# Reshaping a nanobody against a GST N-terminal domain protein

The starting design is a nanobody modelled against a GST N-terminal domain-containing protein from Intrasporangiaceae, where it sits across a strand and the nearby helices. None of these binders was made or tested, so all structures and binding effects are predictions.

Target sequence: MKLYICWSTNGSDHHDCHKAHQALTDAGHSPDVVRARGQEHLPRFLQFKVRREVQALTGSFFVPVLVLDDGTAINKPDDIVAWAQSHPAT

Starting nanobody: QVQLVESGGGLVRPGGSLRLSCAASGSTISIYNMGWYRQAPGKQRELVARIFNDGFTLYADSVKGRFTISRDNAKNAVYLQMNSLKPEDTAVYYCNAPLYYYYYEHYWGQGTQVTVSS

Backbone model:
Amino acid sequence: MKLYICWSTNGSDHHDCHKAHQALTDAGHSPDVVRARGQEHLPRFLQFKVRREVQALTGSFFVPVLVLDDGTAINKPDDIVAWAQSHPAT
Amino acid sequence: QVQLVESGGGLVRPGGSLRLSCAASGSTISIYNMGWYRQAPGKQRELVARIFNDGFTLYADSVKGRFTISRDNAKNAVYLQMNSLKPEDTAVYYCNAPLYYYYYEHYWGQGTQVTVSS
Repeated sequence: MKLYICWSTNGSDHHDCHKAHQALTDAGHSPDVVRARGQEHLPRFLQFKVRREVQALTGSFFVPVLVLDDGTAINKPDDIVAWAQSHPAT
Repeated sequence: QVQLVESGGGLVRPGGSLRLSCAASGSTISIYNMGWYRQAPGKQRELVARIFNDGFTLYADSVKGRFTISRDNAKNAVYLQMNSLKPEDTAVYYCNAPLYYYYYEHYWGQGTQVTVSS
């Protein structure tokens, strides 16, 4: 599974990304973390590629987004938390 | 090839109900986490509801308690029961199936128009 999150972990924008990541790890998952745009130090083609992936998956560029192995995308922080609490890793 | 066909849209007064249907062909939907999305003019497309293959469901906050997603695997179909409809629910509604990693850009139907107006 992949988790698309903000680059920075500081500030209020990042509470949703942290909450989603924490809920997954608390449930025993180890998602592959992909940092989305907002990271101006990255080359533009890398920033554009990640944004395009998020937009293709969800219809928007907003993070966090959890993508399951079958391609299912969950793009709201509270929905990611609810999914994680219902689907502990065993 | 999976094909998805939405139906059941129409014009309804505020407070009314509609039931949307999504008929699938070309593959069995029992293994997919099926979803309903909607898009109003000038807005981004949004998830309305998703039903997972294990029965777990998700709803947009704006529709919780009014809309119910269900599936009938024997009929290869997914439904959206929409109650207490509001003008804000006016949109084109799309059925969606997430597909293989090669096509993880979701497979979409053509959409069905829902209009809630006096």

Numbering runs sequentially along each chain, without an antibody scheme. Four binder residues converge on T72 in the target's strand: N33 from CDR1, R50 and F52 from CDR2, and P98 from CDR3. Binder F52 also meets target I74 and W83, while binder F56 lies against the helix carrying W83. Binder D61 forms a salt bridge with target K76, and binder Y104 rests on target L57.

Each variant is compared with the reference, the best design so far. All changes are in the binder.

## 1. F52I/P98L

With F52I/P98L, predicted affinity decreases sharply. Isoleucine removes the ring lying against target T72, I74 and W83, while leucine replaces a rigid proline beside T72. The variant has no reliable pose, and either change could be responsible.

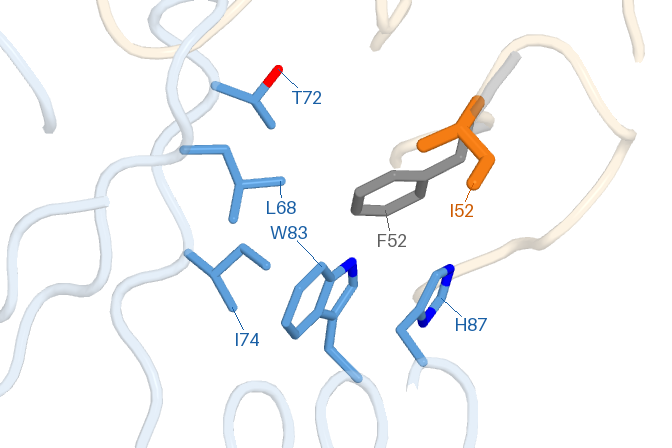
F52I overlaid on the reference pose near target T72, I74 and W83, with the old side chain gray, the new one orange and target residues blue. Dashes in these pictures mark polar contacts in a single prediction; some don't hold up in repeat predictions, and the text doesn't count them.

## 2. F52S/D54Q

F52S/D54Q is a much poorer predicted binder. Serine is probably too small and polar to replace the phenylalanine's packing, and glutamine alters the side chain that hydrogen-bonds to target H87. The new contacts are uncertain.

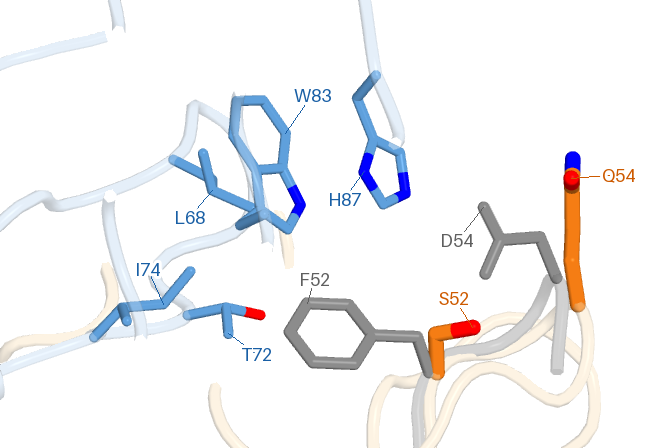
F52S/D54Q overlaid on the reference pose near target I74, W83 and H87.

## 3. F52V/E105V/H106F

F52V/E105V/H106F is expected to reduce affinity. Binder E105 only grazes target A56, as binder H106 does target L57 and G71. That makes the lost ring at 52 the likeliest cause, though no dependable pose confirms it.

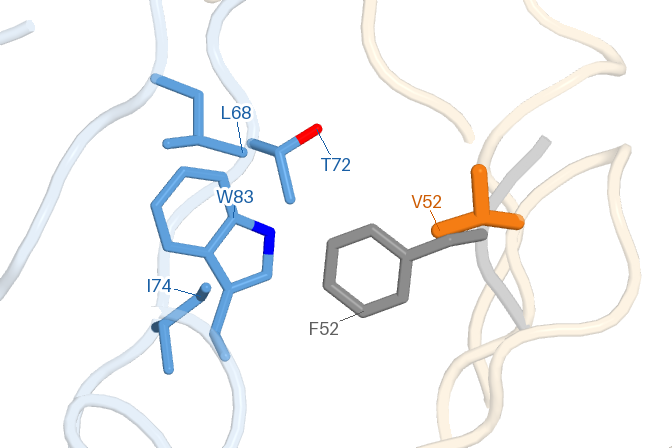
F52V overlaid on the reference pose near target T72, I74 and W83.

## 4. L58I/Y59I/P98T

Predicted affinity decreases steeply for L58I/Y59I/P98T. In the reference, binder L58 lies against target I74 and D79, while binder Y59 just brushes D79. Isoleucine branches closer to the backbone than leucine and may fit differently, but the proline is also gone and the pose is unresolved.

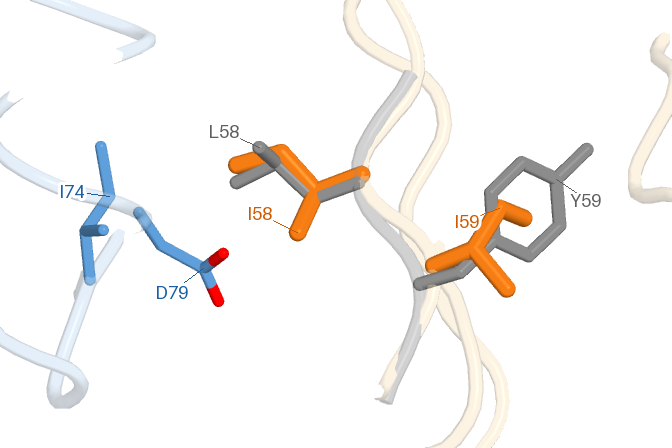
L58I/Y59I overlaid on the reference pose near target I74 and D79.

## 5. R50V/F52L/E105D

R50V/F52L/E105D is a far poorer predicted binder. Two side chains touching target T72 shrink together, and no clear placement emerges. Leucine keeps position 52 hydrophobic, but may not cover the surface as a flat ring does.

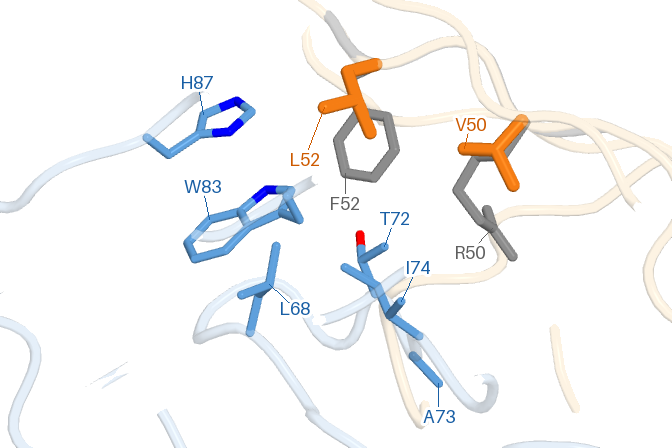
R50V/F52L overlaid on the reference pose near target T72, I74 and W83.

## 6. N53T/L99R

With N53T/L99R, predicted affinity increases. Position 53 makes no consistent target contact before or after, and arginine at 99 only skims target D70, as leucine did. A positive charge may suit that acidic neighbourhood, and binder Y103 gains packing against target L57, but the contacts do not reveal which change helps. This variant becomes the reference.

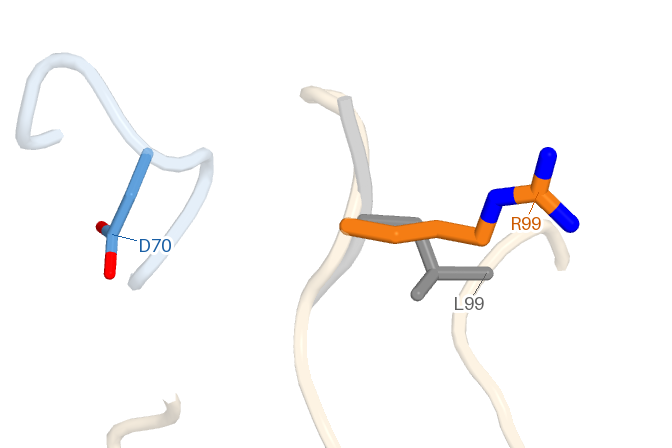
L99R beside target D70.

## 7. L58R/Y104S

L58R/Y104S is expected to reduce affinity greatly. A long, charged side chain replaces the leucine on target I74, and serine removes the ring now resting on target A56. Target D79 could attract arginine, but lost hydrophobic packing may matter more. The variant cannot be placed reliably.

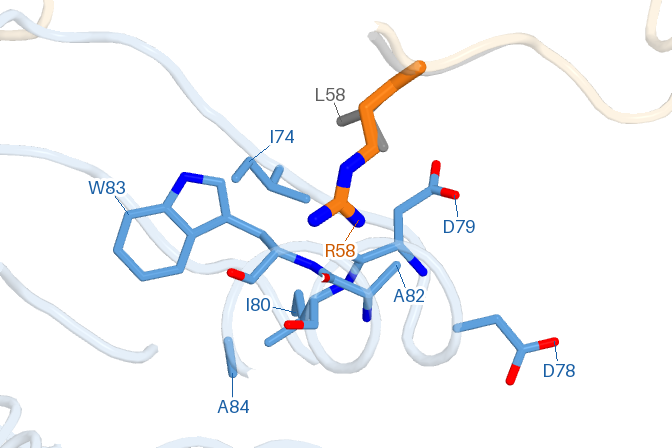
L58R overlaid on the reference pose near target I74, D79 and W83.

## 8. P98L/Y102F

P98L/Y102F brings a large decrease in predicted affinity. Binder Y102, which contacts target A56, loses only its hydroxyl. Suspicion therefore falls on losing the proline, which may brace CDR3 against target T72, although the new pose is uncertain.

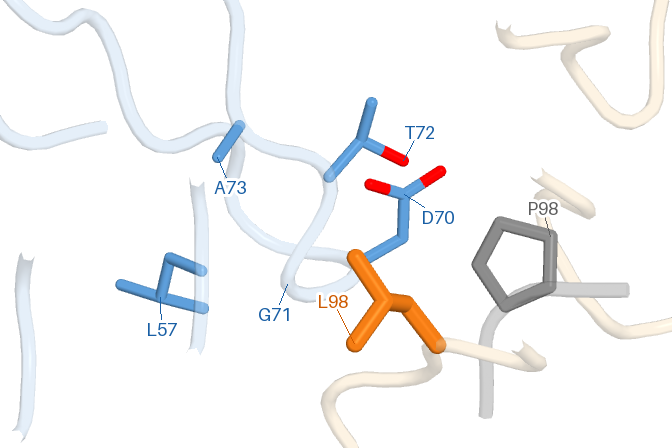
P98L near target G71, T72 and A73.

## 9. F56Y/Y100Q/Y101G

F56Y/Y100Q/Y101G is expected to enhance affinity. Tyrosine at 56 keeps the packing against target W83, S86 and H87, gives up A82, and adds a hydrogen bond to the W83 backbone. Where binder Y100 hardly reached the target, Q100 nestles against D70, hydrogen-bonds to the D69 backbone and pairs its own backbone with that of D70.

Glycine at 101 loses the tyrosine's contact with target V67 and only grazes L57, but its flexibility may help the loop settle. The salt bridge between binder D61 and target K76 also disappears. No single change can take the credit, and all three pass into the new reference.

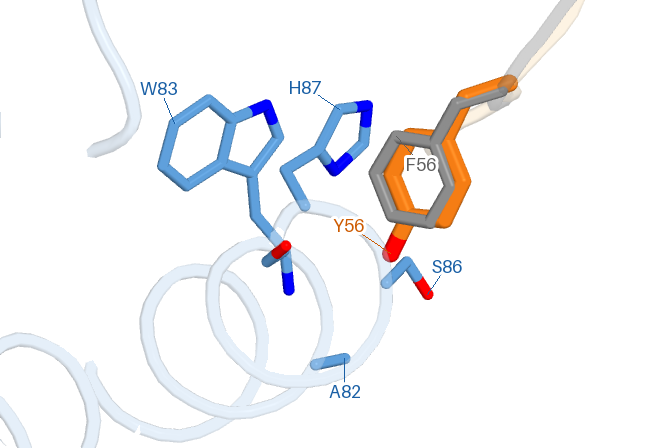
F56Y near target A82, W83, S86 and H87.

## 10. P98H/G101Y

P98H/G101Y is a much poorer predicted binder and has no settled pose. Earlier references accommodate tyrosine at 101, so the bulky histidine beside target T72 is the stronger suspect, though the altered loop may now need its glycine.

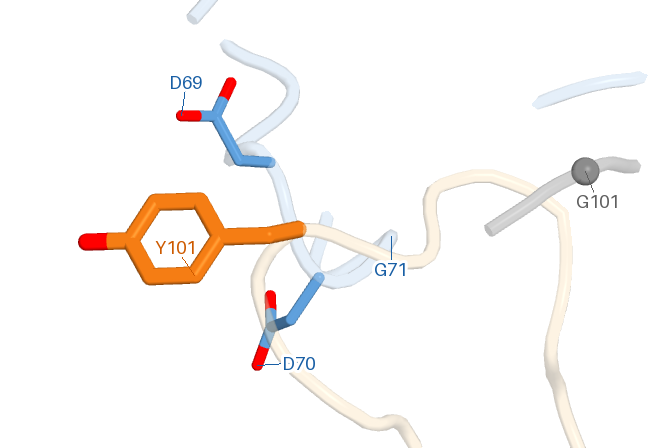
G101Y overlaid on the reference pose near target D69, D70 and G71.

## 11. N33D/L58V/R99K

Predicted affinity decreases markedly with N33D/L58V/R99K. Binder N33 hydrogen-bonds to target D70 and T72. Aspartate lacks its donor group and could repel D70, while valine shortens the reach toward target I74. Without a trustworthy pose, both explanations remain inferences.

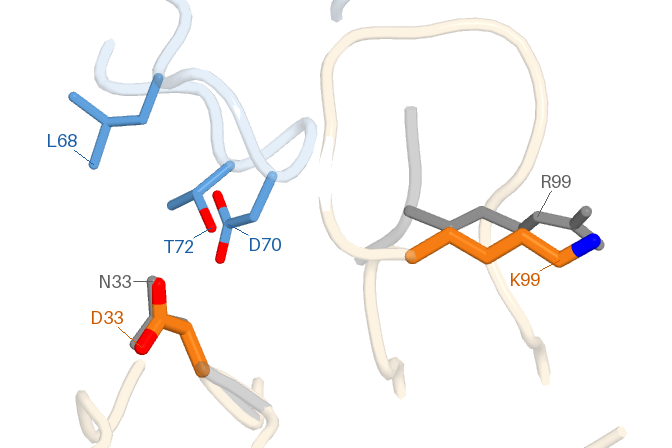
N33D/R99K overlaid on the reference pose near target D70 and T72.

## 12. R50L/L58W/Y104M

R50L/L58W/Y104M is expected to reduce affinity substantially. Binder Y104 now makes only glancing contact, so the other changes seem more important. Leucine may fall short of target T72, and tryptophan may crowd target I74 and D79, but their placement is unclear.

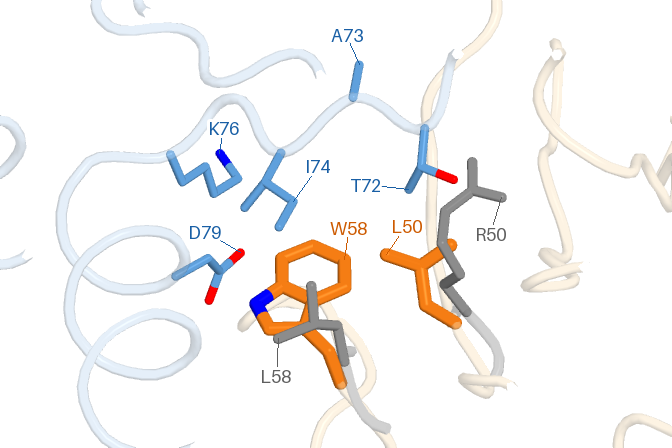
R50L/L58W overlaid on the reference pose near target T72, I74 and D79.

## 13. Y59E/P98K/R99S

For Y59E/P98K/R99S, predicted affinity decreases sharply, and no convincing pose appears. In the reference, binder R99 shares a backbone hydrogen bond with target D70. Serine could make that bond too, but replacing the adjacent proline may shift the loop. Glutamate at 59 might also repel target D79.

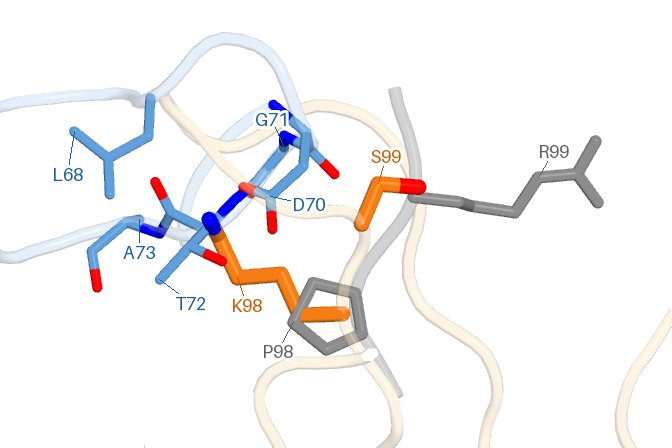
P98K/R99S overlaid on the reference pose near target D70, G71 and T72.

## 14. R99K/G101E/H106Y

R99K/G101E/H106Y is a far poorer predicted binder. The contacts explain little: lysine keeps the charge at 99, positions 101 and 106 scarcely meet the target in the reference, and the new pose is doubtful. Glutamate may restrict the loop or sit poorly near acidic target D69 and D70.

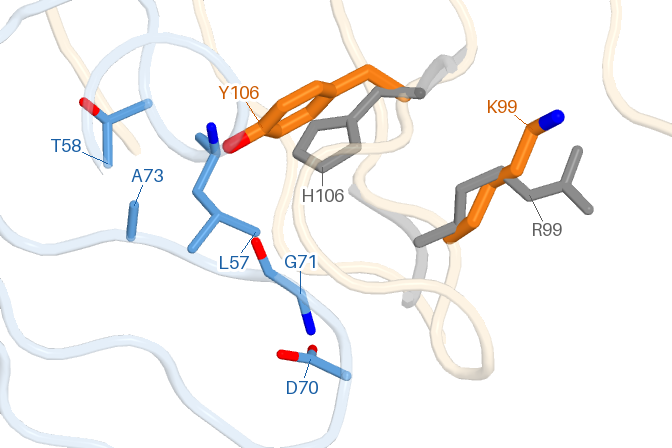
R99K/H106Y overlaid on the reference pose near target L57, D70 and G71.

## 15. P98E/Y102E/H106N

P98E/Y102E/H106N is expected to reduce affinity severely. Glutamates replace both the proline on target T72 and the ring on target A56 and L57. Burying charge there is probably costly, though the new contacts cannot be established.

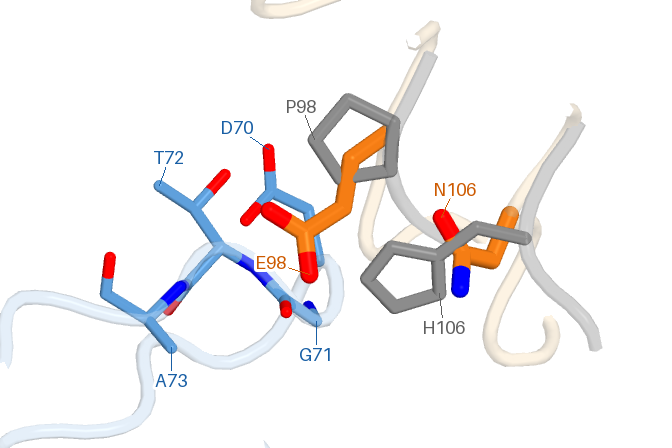
P98E/H106N overlaid on the reference pose near target G71 and T72.

## 16. R50M/Y56K

Predicted affinity decreases greatly with R50M/Y56K. Lysine lacks the broad ring that covers target W83, S86 and H87, and methionine removes arginine's charged tip near target T72. Either loss could explain why the pose becomes unreliable.

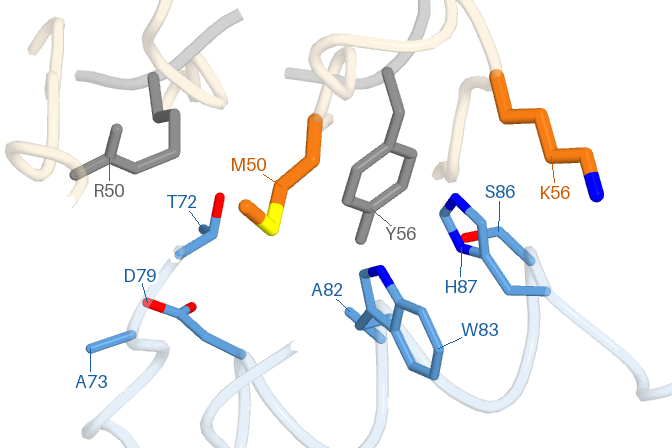
R50M/Y56K near target T72, W83, S86 and H87.

## 17. F52Y/P98K/Y103G

F52Y/P98K/Y103G is a much poorer predicted binder. Glycine strips away a ring that now spans target A56 through G59, the proline is lost again, and a hydroxyl at 52 may not fit beside target I74 and W83. With no firm pose, these effects cannot be separated.

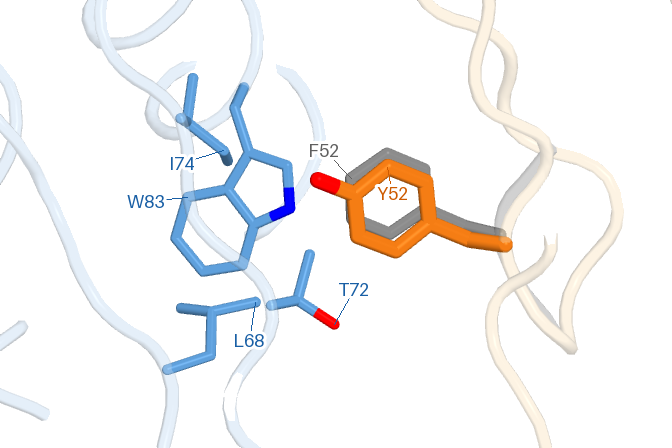
F52Y overlaid on the reference pose near target T72, I74 and W83.

## 18. N33S/F52V

N33S/F52V is expected to reduce affinity considerably. Serine may be too short to bridge target D70 and T72, and valine offers less surface to target I74 and W83. The variant's position on the target is uncertain.

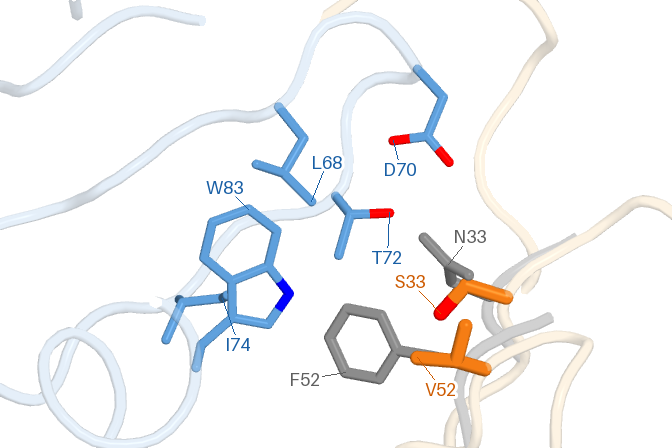
N33S/F52V overlaid on the reference pose near target D70, T72 and W83.

## The resulting design

The best design is variant 9, which carries N53T/F56Y/L99R/Y100Q/Y101G. It is a far better predicted binder than the starting nanobody, with moderate confidence in its modelled interface.

Final sequence: QVQLVESGGGLVRPGGSLRLSCAASGSTISIYNMGWYRQAPGKQRELVARIFTDGYTLYADSVKGRFTISRDNAKNAVYLQMNSLKPEDTAVYYCNAPRQGYYYEHYWGQGTQVTVSS

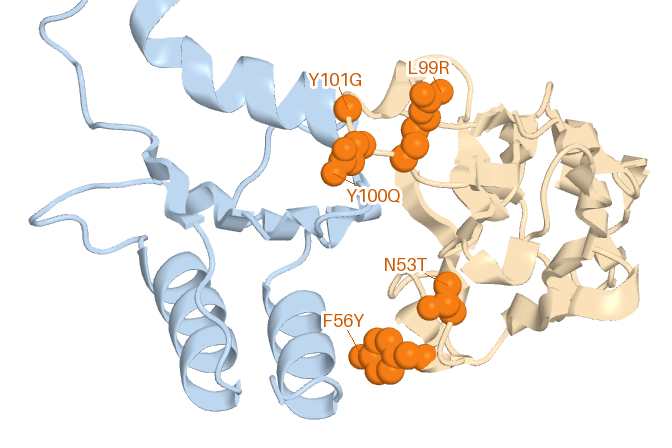
The whole final complex, with the target pale blue, the binder pale orange and side chains that differ from the start as orange spheres.

## What this target wants

Around target T72, the predictions favor keeping the binder's original cluster: a hydrogen-bonding asparagine at 33, a long arginine at 50, a phenylalanine ring at 52 and a rigid proline at 98. Every variant that disturbs it fares worse, although each carries more than one change.

Along the target's W83 helix and its surroundings, they favor leucine at binder position 58 and tyrosine at 56, which combines packing with a hydrogen bond. Binder D54 adds a hydrogen bond to target H87. In CDR3, the favored arrangement pairs the backbones of R99 and Q100 with target D70, keeps a flexible glycine at 101, and lays the rings of Y102 and Y103 over target A56 and L57.

The predictions argue against shrinking these aromatic side chains, replacing the proline, reshaping the leucine at 58, or bringing negative charge toward target D70.